# Mutating a nanobody against a YybH family protein

Target, a bacterial YybH family protein: MNKNKPLEANNPNEPATEGVERTAQEILAALLAKDSAKVNSYYAPDAVIATSGRPAARGGEAVSRAIRNDVADPNFKMSLSNEKTEVAGSGDLAYRRGAFTITFTNPQTKQAENAAGTYLTVFRKQADGSWKVVEDFGV

Starting nanobody (both chains are numbered sequentially): EVQLVESGGGLVQAGGSLRLFCAASGFTSLIGPMAWLRQAPGKRREWVALIDLDGYTQYADSVKDRFTISRDNAKNTVSLQMNSLKPEDTAIYFCARVGVFLPILWGQGTQVTVSS

Computed backbone of the complex, before any changes:
């Protein structure tokens, strides 16, 4: 029974869409594990993470710090939906967009709270066939 | 809503100094990167300074070398030392918890007025 694309470590015949989706799932798993070094390894050295209300984190060191600081919240959790994945005709650039929910700590009540929004993530294919994030925007 | 409480604002002559303080409302350590932003009358709120959990700092060009952000995790506070103040620094100053995935959490603001 096909339960939608089983996890595979490396499949050179895998369509680019499936490779991007696998990469996104691995990033989310690393975020939920609060493994900021592993999360950062999926970002290109010149990647940008941007969201409303603060300066963008630009480049590997700024991105690494931003991720580490966010996952330090003891209630940090994230869920993502995928509304669309599109791969360029060249096969080496793709975007993924959808909705997210973030859980964070309310410092007054100490309770977990949720916020929601939308994201757009752009991936670039590497020479070894893996995908890395180059742009990661949320609203 | 999360509440951050700013203090230390006031009236000061140009060339003077002020120190602003921001405290999380009494429950736990600060929970991420902290920033100061400001809003002058009729203008957009603009970012001023950011400090992350490790103490790494960033500043807007307009305040670099005059303002210093710092945090004291034991006291659950972040502060902004503002030196060589100019009339252009007149604004409401807001403390905020900022993140790249996490939503921004605002304080109430404190007024800084710099007279000529």
């Amino acid at each position: 029974m096909n339960k939608n694309k089983p996890l595979e470590a490396n499949n050179p015949n895998e369509p680019a869409t499936e490779g991007v989706e696998r990469t996104a799932q691995e990033i989310l798993a690393a975020l939920l594990a609060k493994d900021s070094a592993k999360v950062n390894s999926y970002y290109a050295p010149d990647a940008v993470i941007a969201t409303s209300g603060r300066p963008a984190a630009r480049g590997g060191e700024a991105v690494s710090r931003a991720i580490r600081n966010d996952v330090a919240d003891p209630n940090f959790k994230m869920s993502l939906s995928n509304e669309k994945t599109e791969v360029a005709g060249s096969g080496d650039l793709a975007y993924r967009r959808g909705a997210f929910t973030i859980t964070f700590t309310n410092p007054q009540t100490k309770q977990a709270e949720n916020a929601a929004g939308t994201y757009l993530t752009v991936f670039r294919k590497q020479a070894d066939g893996s995908w890395k994030v180059v742009e990661d925007f949320g609203v | 809503e999360v509440q951050l409480v700013e203090s230390g604002g006031g009236l000061v002559q140009a060339g003077g100094s002020l120190r602003l303080f921001c405290a999380a409302s009494g429950f736990t350590s600060l929970i991420g990167p902290m920033a100061w932003l400001r809003q002058a009358p009729g203008k957009r709120r603009e970012w001023v300074a950011l400090i992350d959990l490790d103490g790494y700092t960033q500043y807007a060009d307009s305040v670099k070398d005059r303002f210093t952000i710092s945090r004291d995790n034991a006291k659950n506070t972040v502060s902004l030392q503002m030196n060589s103040l100019k009339p252009e620094d007149t604004a409401i100053y807001f403390c905020a918890r900022v993140g790249v995935f996490l939503p921004i959490l605002w304080g109430q603001g404190t007024q800084v007025t710099v007279s000529s």

All structures and binding effects here are computed predictions, not measurements.

## Trial 1: Pro33→His

The Pro33→His variant's predicted engagement with the target fades relative to the starting design, which remains the reference, meaning the best design so far. In CDR1, proline rests against target Asn69; histidine adds a hydrogen bond to it and reaches target Ala66. However, binder Asp52 and Leu53 lose interactions with Asn69, suggesting that the larger ring displaces useful neighbours.

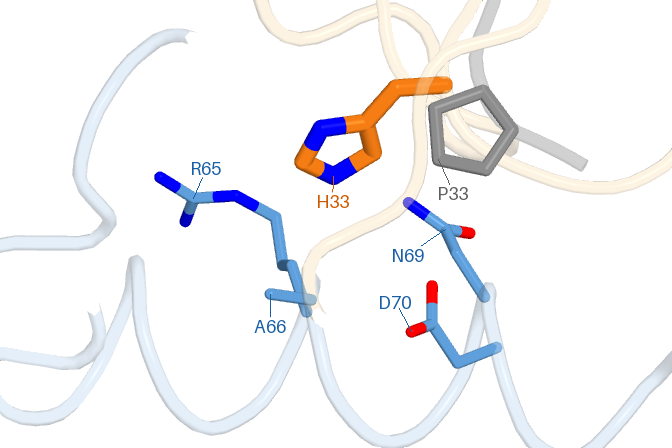
Pro33→His, with the old side chain gray, the new one orange, and target Arg65, Ala66, Asn69 and Asp70 blue. These views use one predicted model apiece and draw its polar contacts as dashes; the discussion ignores those that don't recur across predictions.

## Trial 2: Asp54→Phe/Val100→Thr

Computed affinity following Asp54→Phe/Val100→Thr turns out lower. In CDR2, position 54 trades a salt bridge with target Arg68 for packing against Arg68 and Asn69. In CDR3, threonine adds a hydrogen bond to target Asp70 but packs less widely than valine. Binder Asp52 also loses its bridge to target Arg65, so lost charge pairing may be the cost.

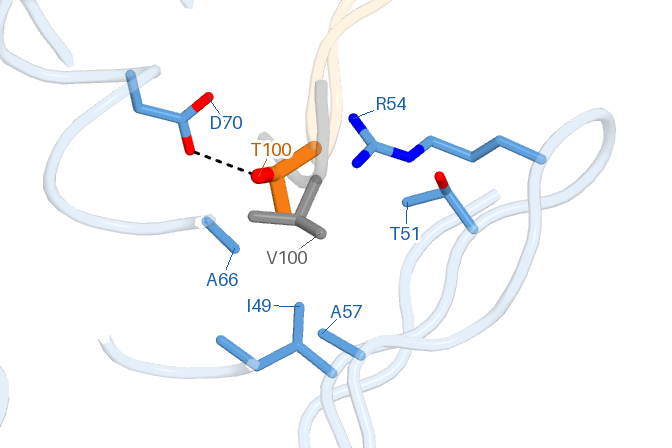
Val100→Thr beside target Ile49, Arg54, Ala66 and Asp70.

## Trial 3: Phe27→Pro/Phe101→Tyr

Assuming the binder acquires Phe27→Pro/Phe101→Tyr, the modelled complex is about as stable as before, and the reference stays. Proline gives up CDR1 packing against target Pro107, Gln108 and Lys110. In CDR3, tyrosine keeps phenylalanine's place against target Leu31, Ile67 and Met78 and adds a hydrogen bond to Tyr43. Gain and loss may cancel.

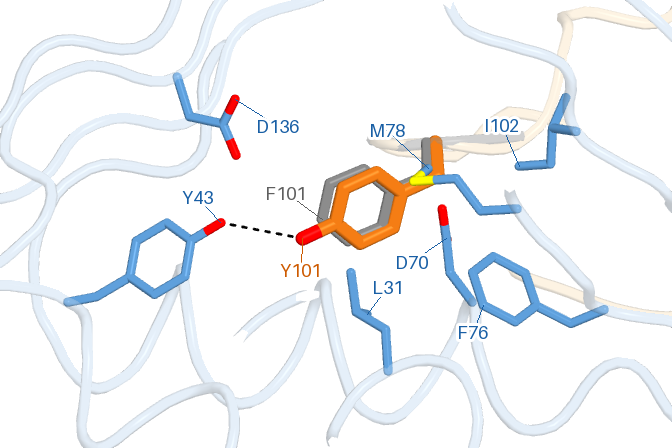
Phe101→Tyr among target Leu31, Tyr43, Asp70, Phe76 and Met78.

## Trial 4: Asp52→Asn/Phe101→Ser

Introducing Asp52→Asn/Phe101→Ser is predicted to lower binding sharply. No reliable bound structure emerges, so we reason from the old contacts. Neutral asparagine cannot keep the CDR2 salt bridge to target Arg65, and serine is probably too small and polar for phenylalanine's largely hydrophobic pocket.

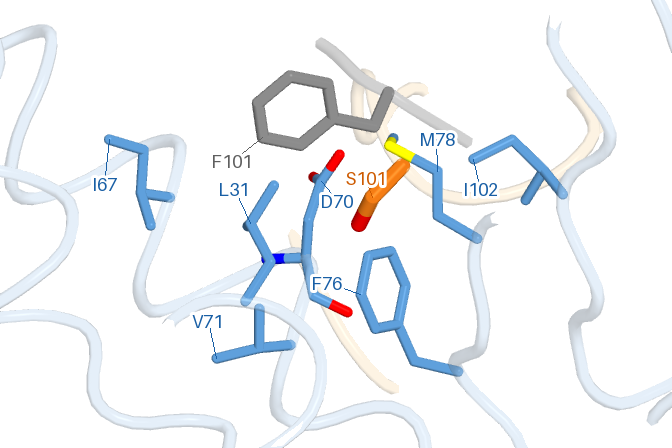
Phe101→Ser, laid onto the reference pose, with target Leu31, Ile67, Asp70 and Met78.

## Trial 5: Arg97→His/Ile104→Glu

Note that Arg97→His/Ile104→Glu is expected to weaken the complex greatly. In the reference CDR3, Arg97 only grazes target Asp73 and Phe104, while Ile104 lies against target Gly53. The variant's placement is uncertain. Putting a charge at a nonpolar contact may be costly, or either mutation may distort the loop.

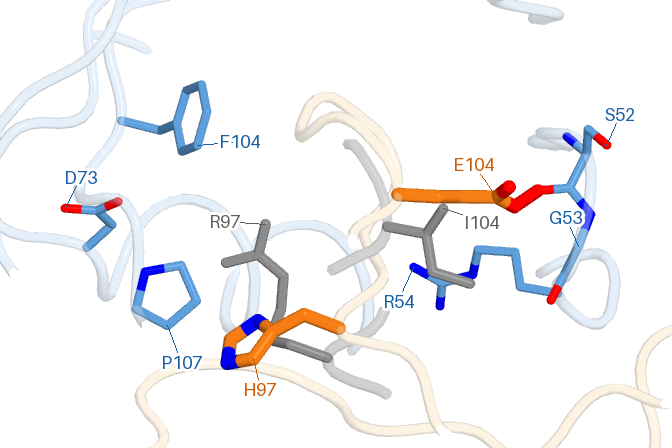
Arg97→His/Ile104→Glu with target Gly53, Asp73 and Phe104.

## Trial 6: Val100→Tyr/Pro103→Leu

The binder with Val100→Tyr/Pro103→Leu is predicted to bind far less avidly than the reference. Binder Val100 fits among target Ile49, Arg54 and Ala66, and binder Pro103 meets target Phe104 and Ala115. Tyrosine plausibly overfills the valine site, but two mutations and no dependable structure leave the cause open.

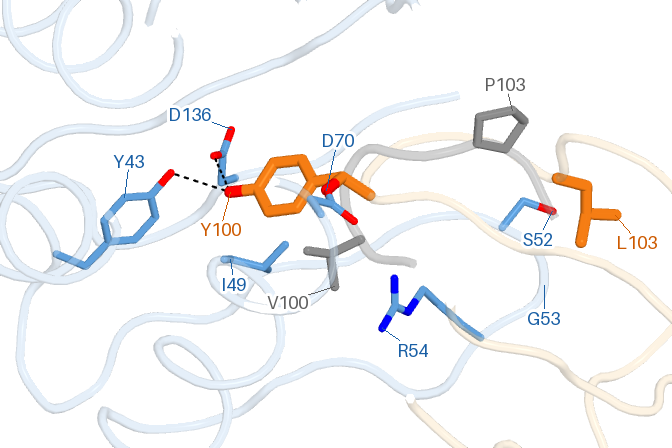
Val100→Tyr/Pro103→Leu with target Ile49, Gly53, Arg54 and Asp70.

## Trial 7: Val100→Thr/Phe101→Trp

The Val100→Thr/Phe101→Trp variant's modelled engagement intensifies, and it becomes the reference. Threonine retains valine's packing on target Ile49 and Ala66, while its hydroxyl allows hydrogen bonds to Asp70 and the Ala66 backbone. Tryptophan retains target Leu31, Ile67 and Met78, reaches Ile49 and Phe100, and hydrogen-bonds to Asp136. Its backbone now bonds to target Thr51 instead of Asp70.

The indole offers more surface and an NH donor, which probably suit a hydrophobic pocket bordered by an acid. Threonine also appears in the unfavorable pair of trial 2, which hints at tryptophan's importance without isolating it.

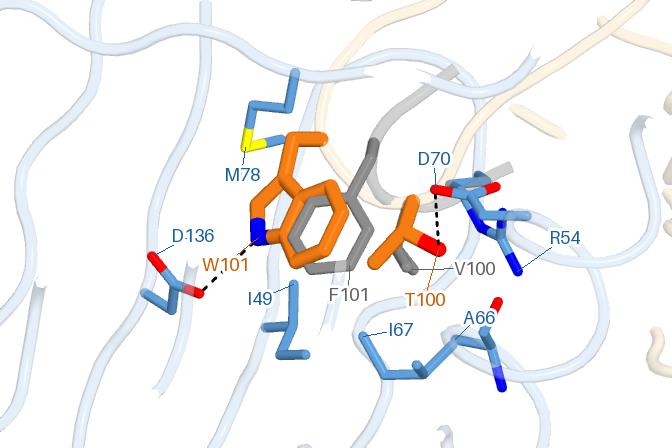
Val100→Thr/Phe101→Trp among target Ile49, Ala66, Asp70, Met78 and Asp136.

## Trial 8: Val98→Asp

Predicted affinity following Val98→Asp turns out much lower. This CDR3 valine leans on target Arg54, so an acid might seem a natural partner, yet no convincing complex results. The site probably needs nonpolar packing: burying a carboxylate costs hydration, which a nearby arginine repays only with suitable geometry.

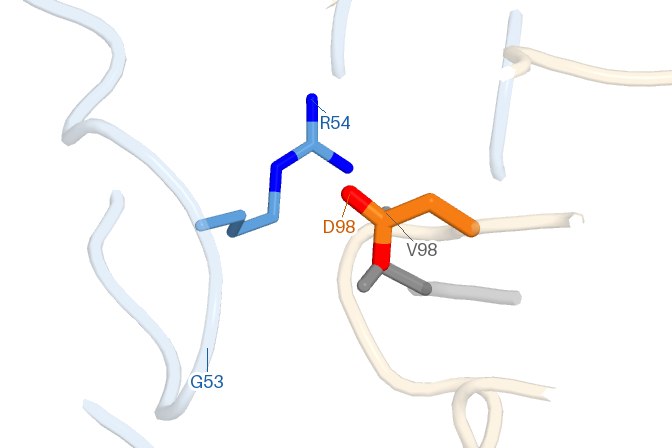
Val98→Asp beside target Gly53 and Arg54.

## Trial 9: Thr28→Pro/Ile104→Val

Assuming the binder acquires Thr28→Pro/Ile104→Val, the complex is expected to be far less stable. Binder Thr28 only brushes target Pro107 and Lys110, and binder Ile104 now rests on target Phe104. The variant cannot be placed reliably, and these modest contacts do not explain so large a loss. Proline may reshape CDR1, or the shorter valine may loosen CDR3.

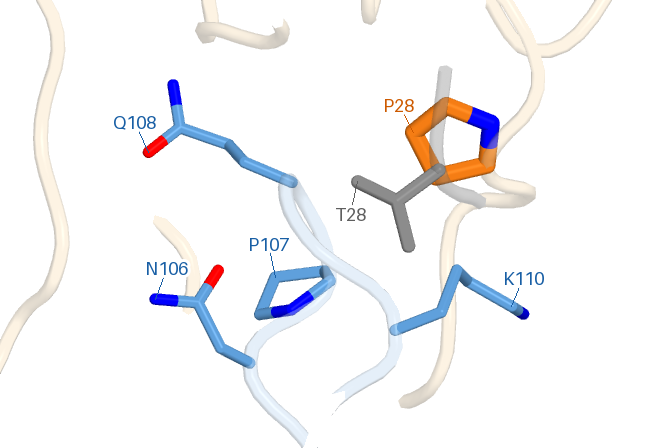
Thr28→Pro near target Pro107, Gln108 and Lys110.

## Trial 10: Ser29→Thr/Leu105→Phe

Introducing Ser29→Thr/Leu105→Phe lowers computed binding. In CDR1, position 29 loses a marginal contact with target Pro107. In CDR3, phenylalanine keeps leucine's contact with Pro107 and adds target Phe104. Elsewhere, binder Leu50 leaves target Arg54 and binder Asp52 loses its bridge to target Arg65, so the added bulk may shift the wider interface.

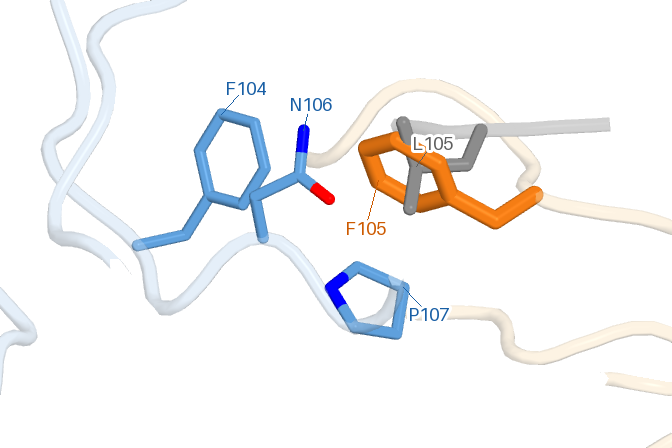
Leu105→Phe beside target Phe104, Asn106 and Pro107.

## Trial 11: Pro33→Glu

Note that Pro33→Glu is expected to strengthen the complex, and it joins the reference. Glutamate preserves proline's packing on target Asn69 and adds a salt bridge to target Arg54, while binder Asp54 regains its bridge to target Arg68. Comparison with histidine in trial 1 suggests that negative charge and flexible reach matter more here than size alone.

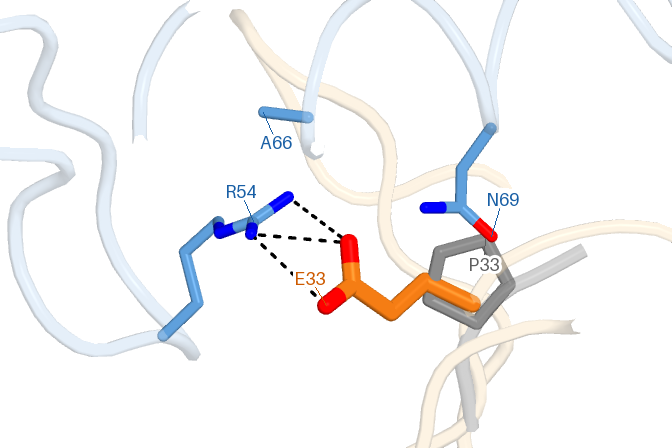
Pro33→Glu with target Arg54, Ala66 and Asn69.

## Trial 12: Arg97→Lys

The binder with Arg97→Lys is predicted to bind about as avidly as the reference, which is retained. Binder Arg97 by now forms a salt bridge with target Asp73, whereas lysine only skims Asp73 and Phe104. That bridge apparently contributes little, at least while the positive charge remains.

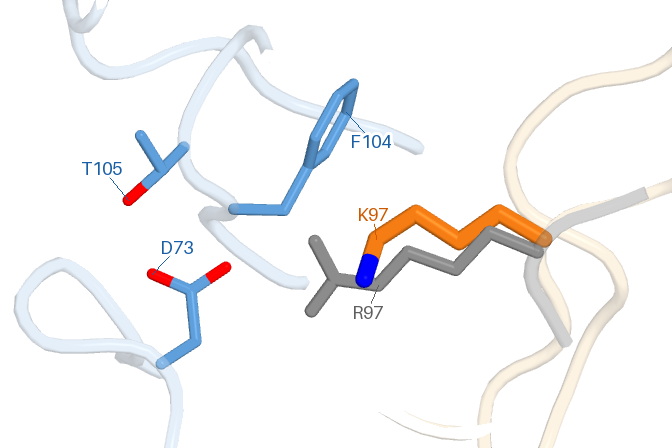
Arg97→Lys near target Asp73, Phe104 and Thr105.

## Trial 13: Leu102→Ile/Pro103→Asn

The Leu102→Ile/Pro103→Asn variant's predicted engagement remains roughly steady, and neither mutation is kept. Leucine spans target Phe100, Ile102, Ala115 and Ala116; isoleucine retains only Phe100. Asparagine replaces a proline that now scarcely meets the target, and hydrogen-bonds to the backbone of target Ser52. The new bond may offset the lost CDR3 packing.

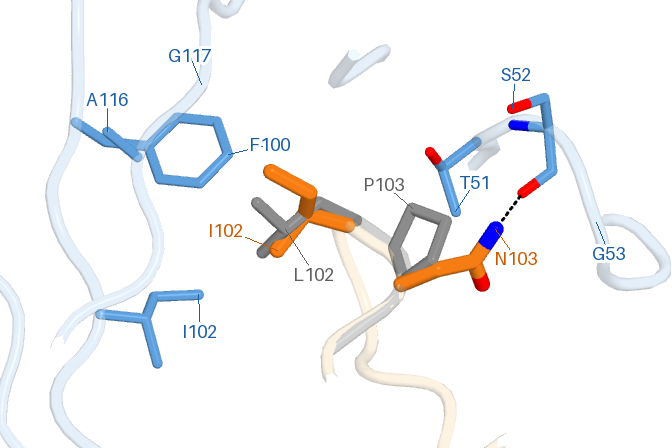
Leu102→Ile/Pro103→Asn with target Ser52, Phe100, Ile102 and Ala116.

## Trial 14: Asp54→Asn/Ile104→Leu

Modelled affinity following Asp54→Asn/Ile104→Leu turns out much lower. Asparagine loses the salt bridge to target Arg68 and finds no lasting partner. Leucine still contacts target Phe104, but binder Trp101 loses its hydrogen bond to target Asp136. Both the missing charge and a shifted CDR3 could contribute.

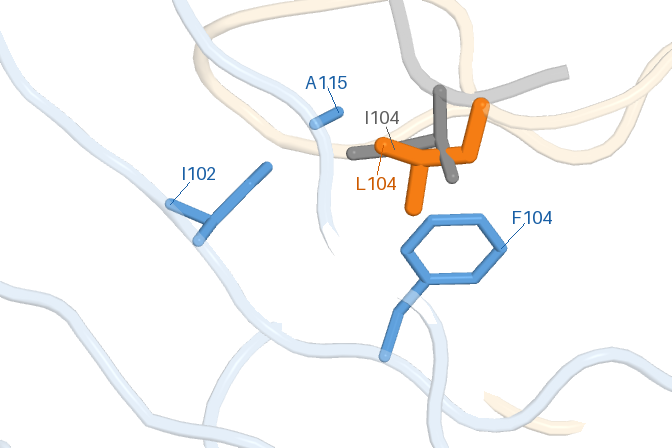
Ile104→Leu beside target Ile102, Phe104 and Ala115.

## Trial 15: Thr28→Asp/Asp52→Gly

Assuming the binder acquires Thr28→Asp/Asp52→Gly, the computed complex is far less stable, with no trustworthy geometry. Binder Thr28 sits at the fringe near target Lys110, while binder Asp52 lies against target Arg65 and Asn69. Glycine would remove that packing and may make CDR2 too flexible, although the new CDR1 acid could also be responsible.

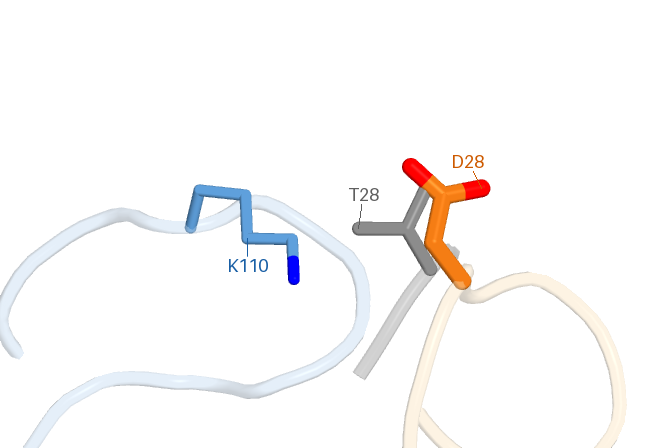
Thr28→Asp near target Lys110.

## Trial 16: Asp52→Ser/Pro103→Met

Introducing Asp52→Ser/Pro103→Met raises predicted binding, and this variant becomes the reference. Serine touches target Arg65 and Asn69 more lightly than aspartate does, and binder Asp54 switches its salt bridge from target Arg68 to Arg65. Methionine settles against target Ser52 and Gly53, on a loop that proline hardly reaches. The gain may come from this packing, the rearranged charges, or both.

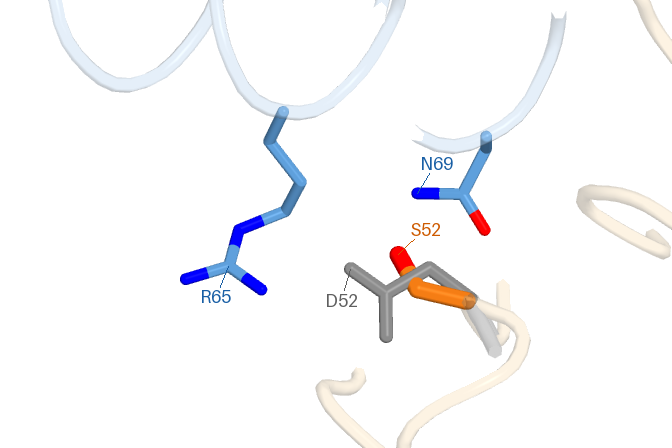
Asp52→Ser beside target Arg65 and Asn69.

## Trial 17: Leu53→Asn/Tyr56→Lys

Note that Leu53→Asn/Tyr56→Lys is expected to weaken the complex severely. In the reference CDR2, the Leu53 backbone bonds to target Asn69, and Tyr56 lies against target Arg65. Lysine would put a like charge beside that arginine, but without a credible bound structure, repulsion is only an inference.

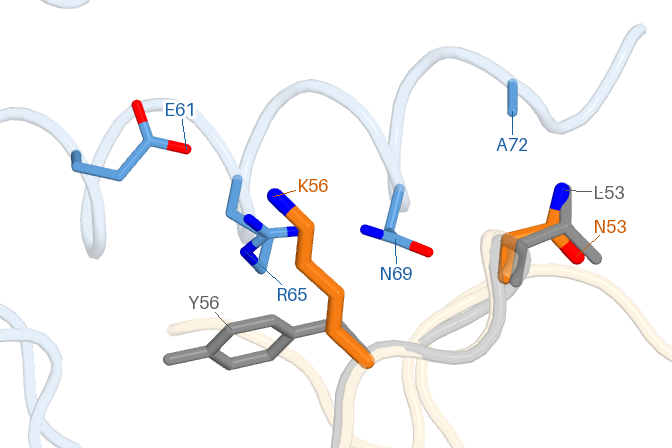
Leu53→Asn/Tyr56→Lys, laid onto the reference pose, with target Glu61, Arg65, Asn69 and Ala72.

## The final design

The best design is that of trial 16, carrying Pro33→Glu/Asp52→Ser/Val100→Thr/Phe101→Trp/Pro103→Met. It is predicted to bind far better than the start, and its interface is modelled with confidence.

Final sequence: EVQLVESGGGLVQAGGSLRLFCAASGFTSLIGEMAWLRQAPGKRREWVALISLDGYTQYADSVKDRFTISRDNAKNTVSLQMNSLKPEDTAIYFCARVGTWLMILWGQGTQVTVSS

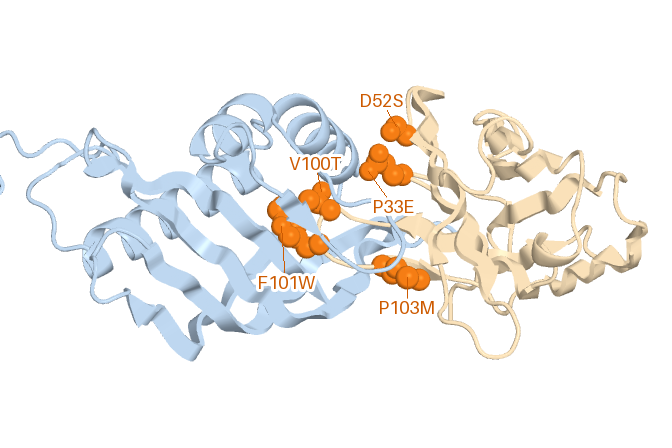
The final complex, with the target pale blue, the binder pale orange, and side chains that differ from the start as orange spheres.

## What this target wants from a binder

The predictions favor a CDR3 that combines hydrophobic packing with well-placed hydrogen bonds. Binder Trp101 fills the pocket of target Leu31, Met78 and Phe100 and bonds to Asp136, while the compact binder Thr100 bonds to target Ala66 and Asp70. Nonpolar binder residues at 98 and 102 to 105 cover the surrounding surface.

They also favor acids that can reach the target's arginines: binder Glu33 for Arg54, and binder Asp54 for Arg65 or Arg68. Binder position 52 can do without its charge, at least as serine alongside Met103.

The clearest things to avoid in the binder are aspartate at 98 and, less severely, histidine at 33. Paired mutations also argue, less conclusively, against a bulky ring at 100, a small polar residue at 101, a neutral residue at 54, lysine at 56, and replacing Thr28 or Ile104.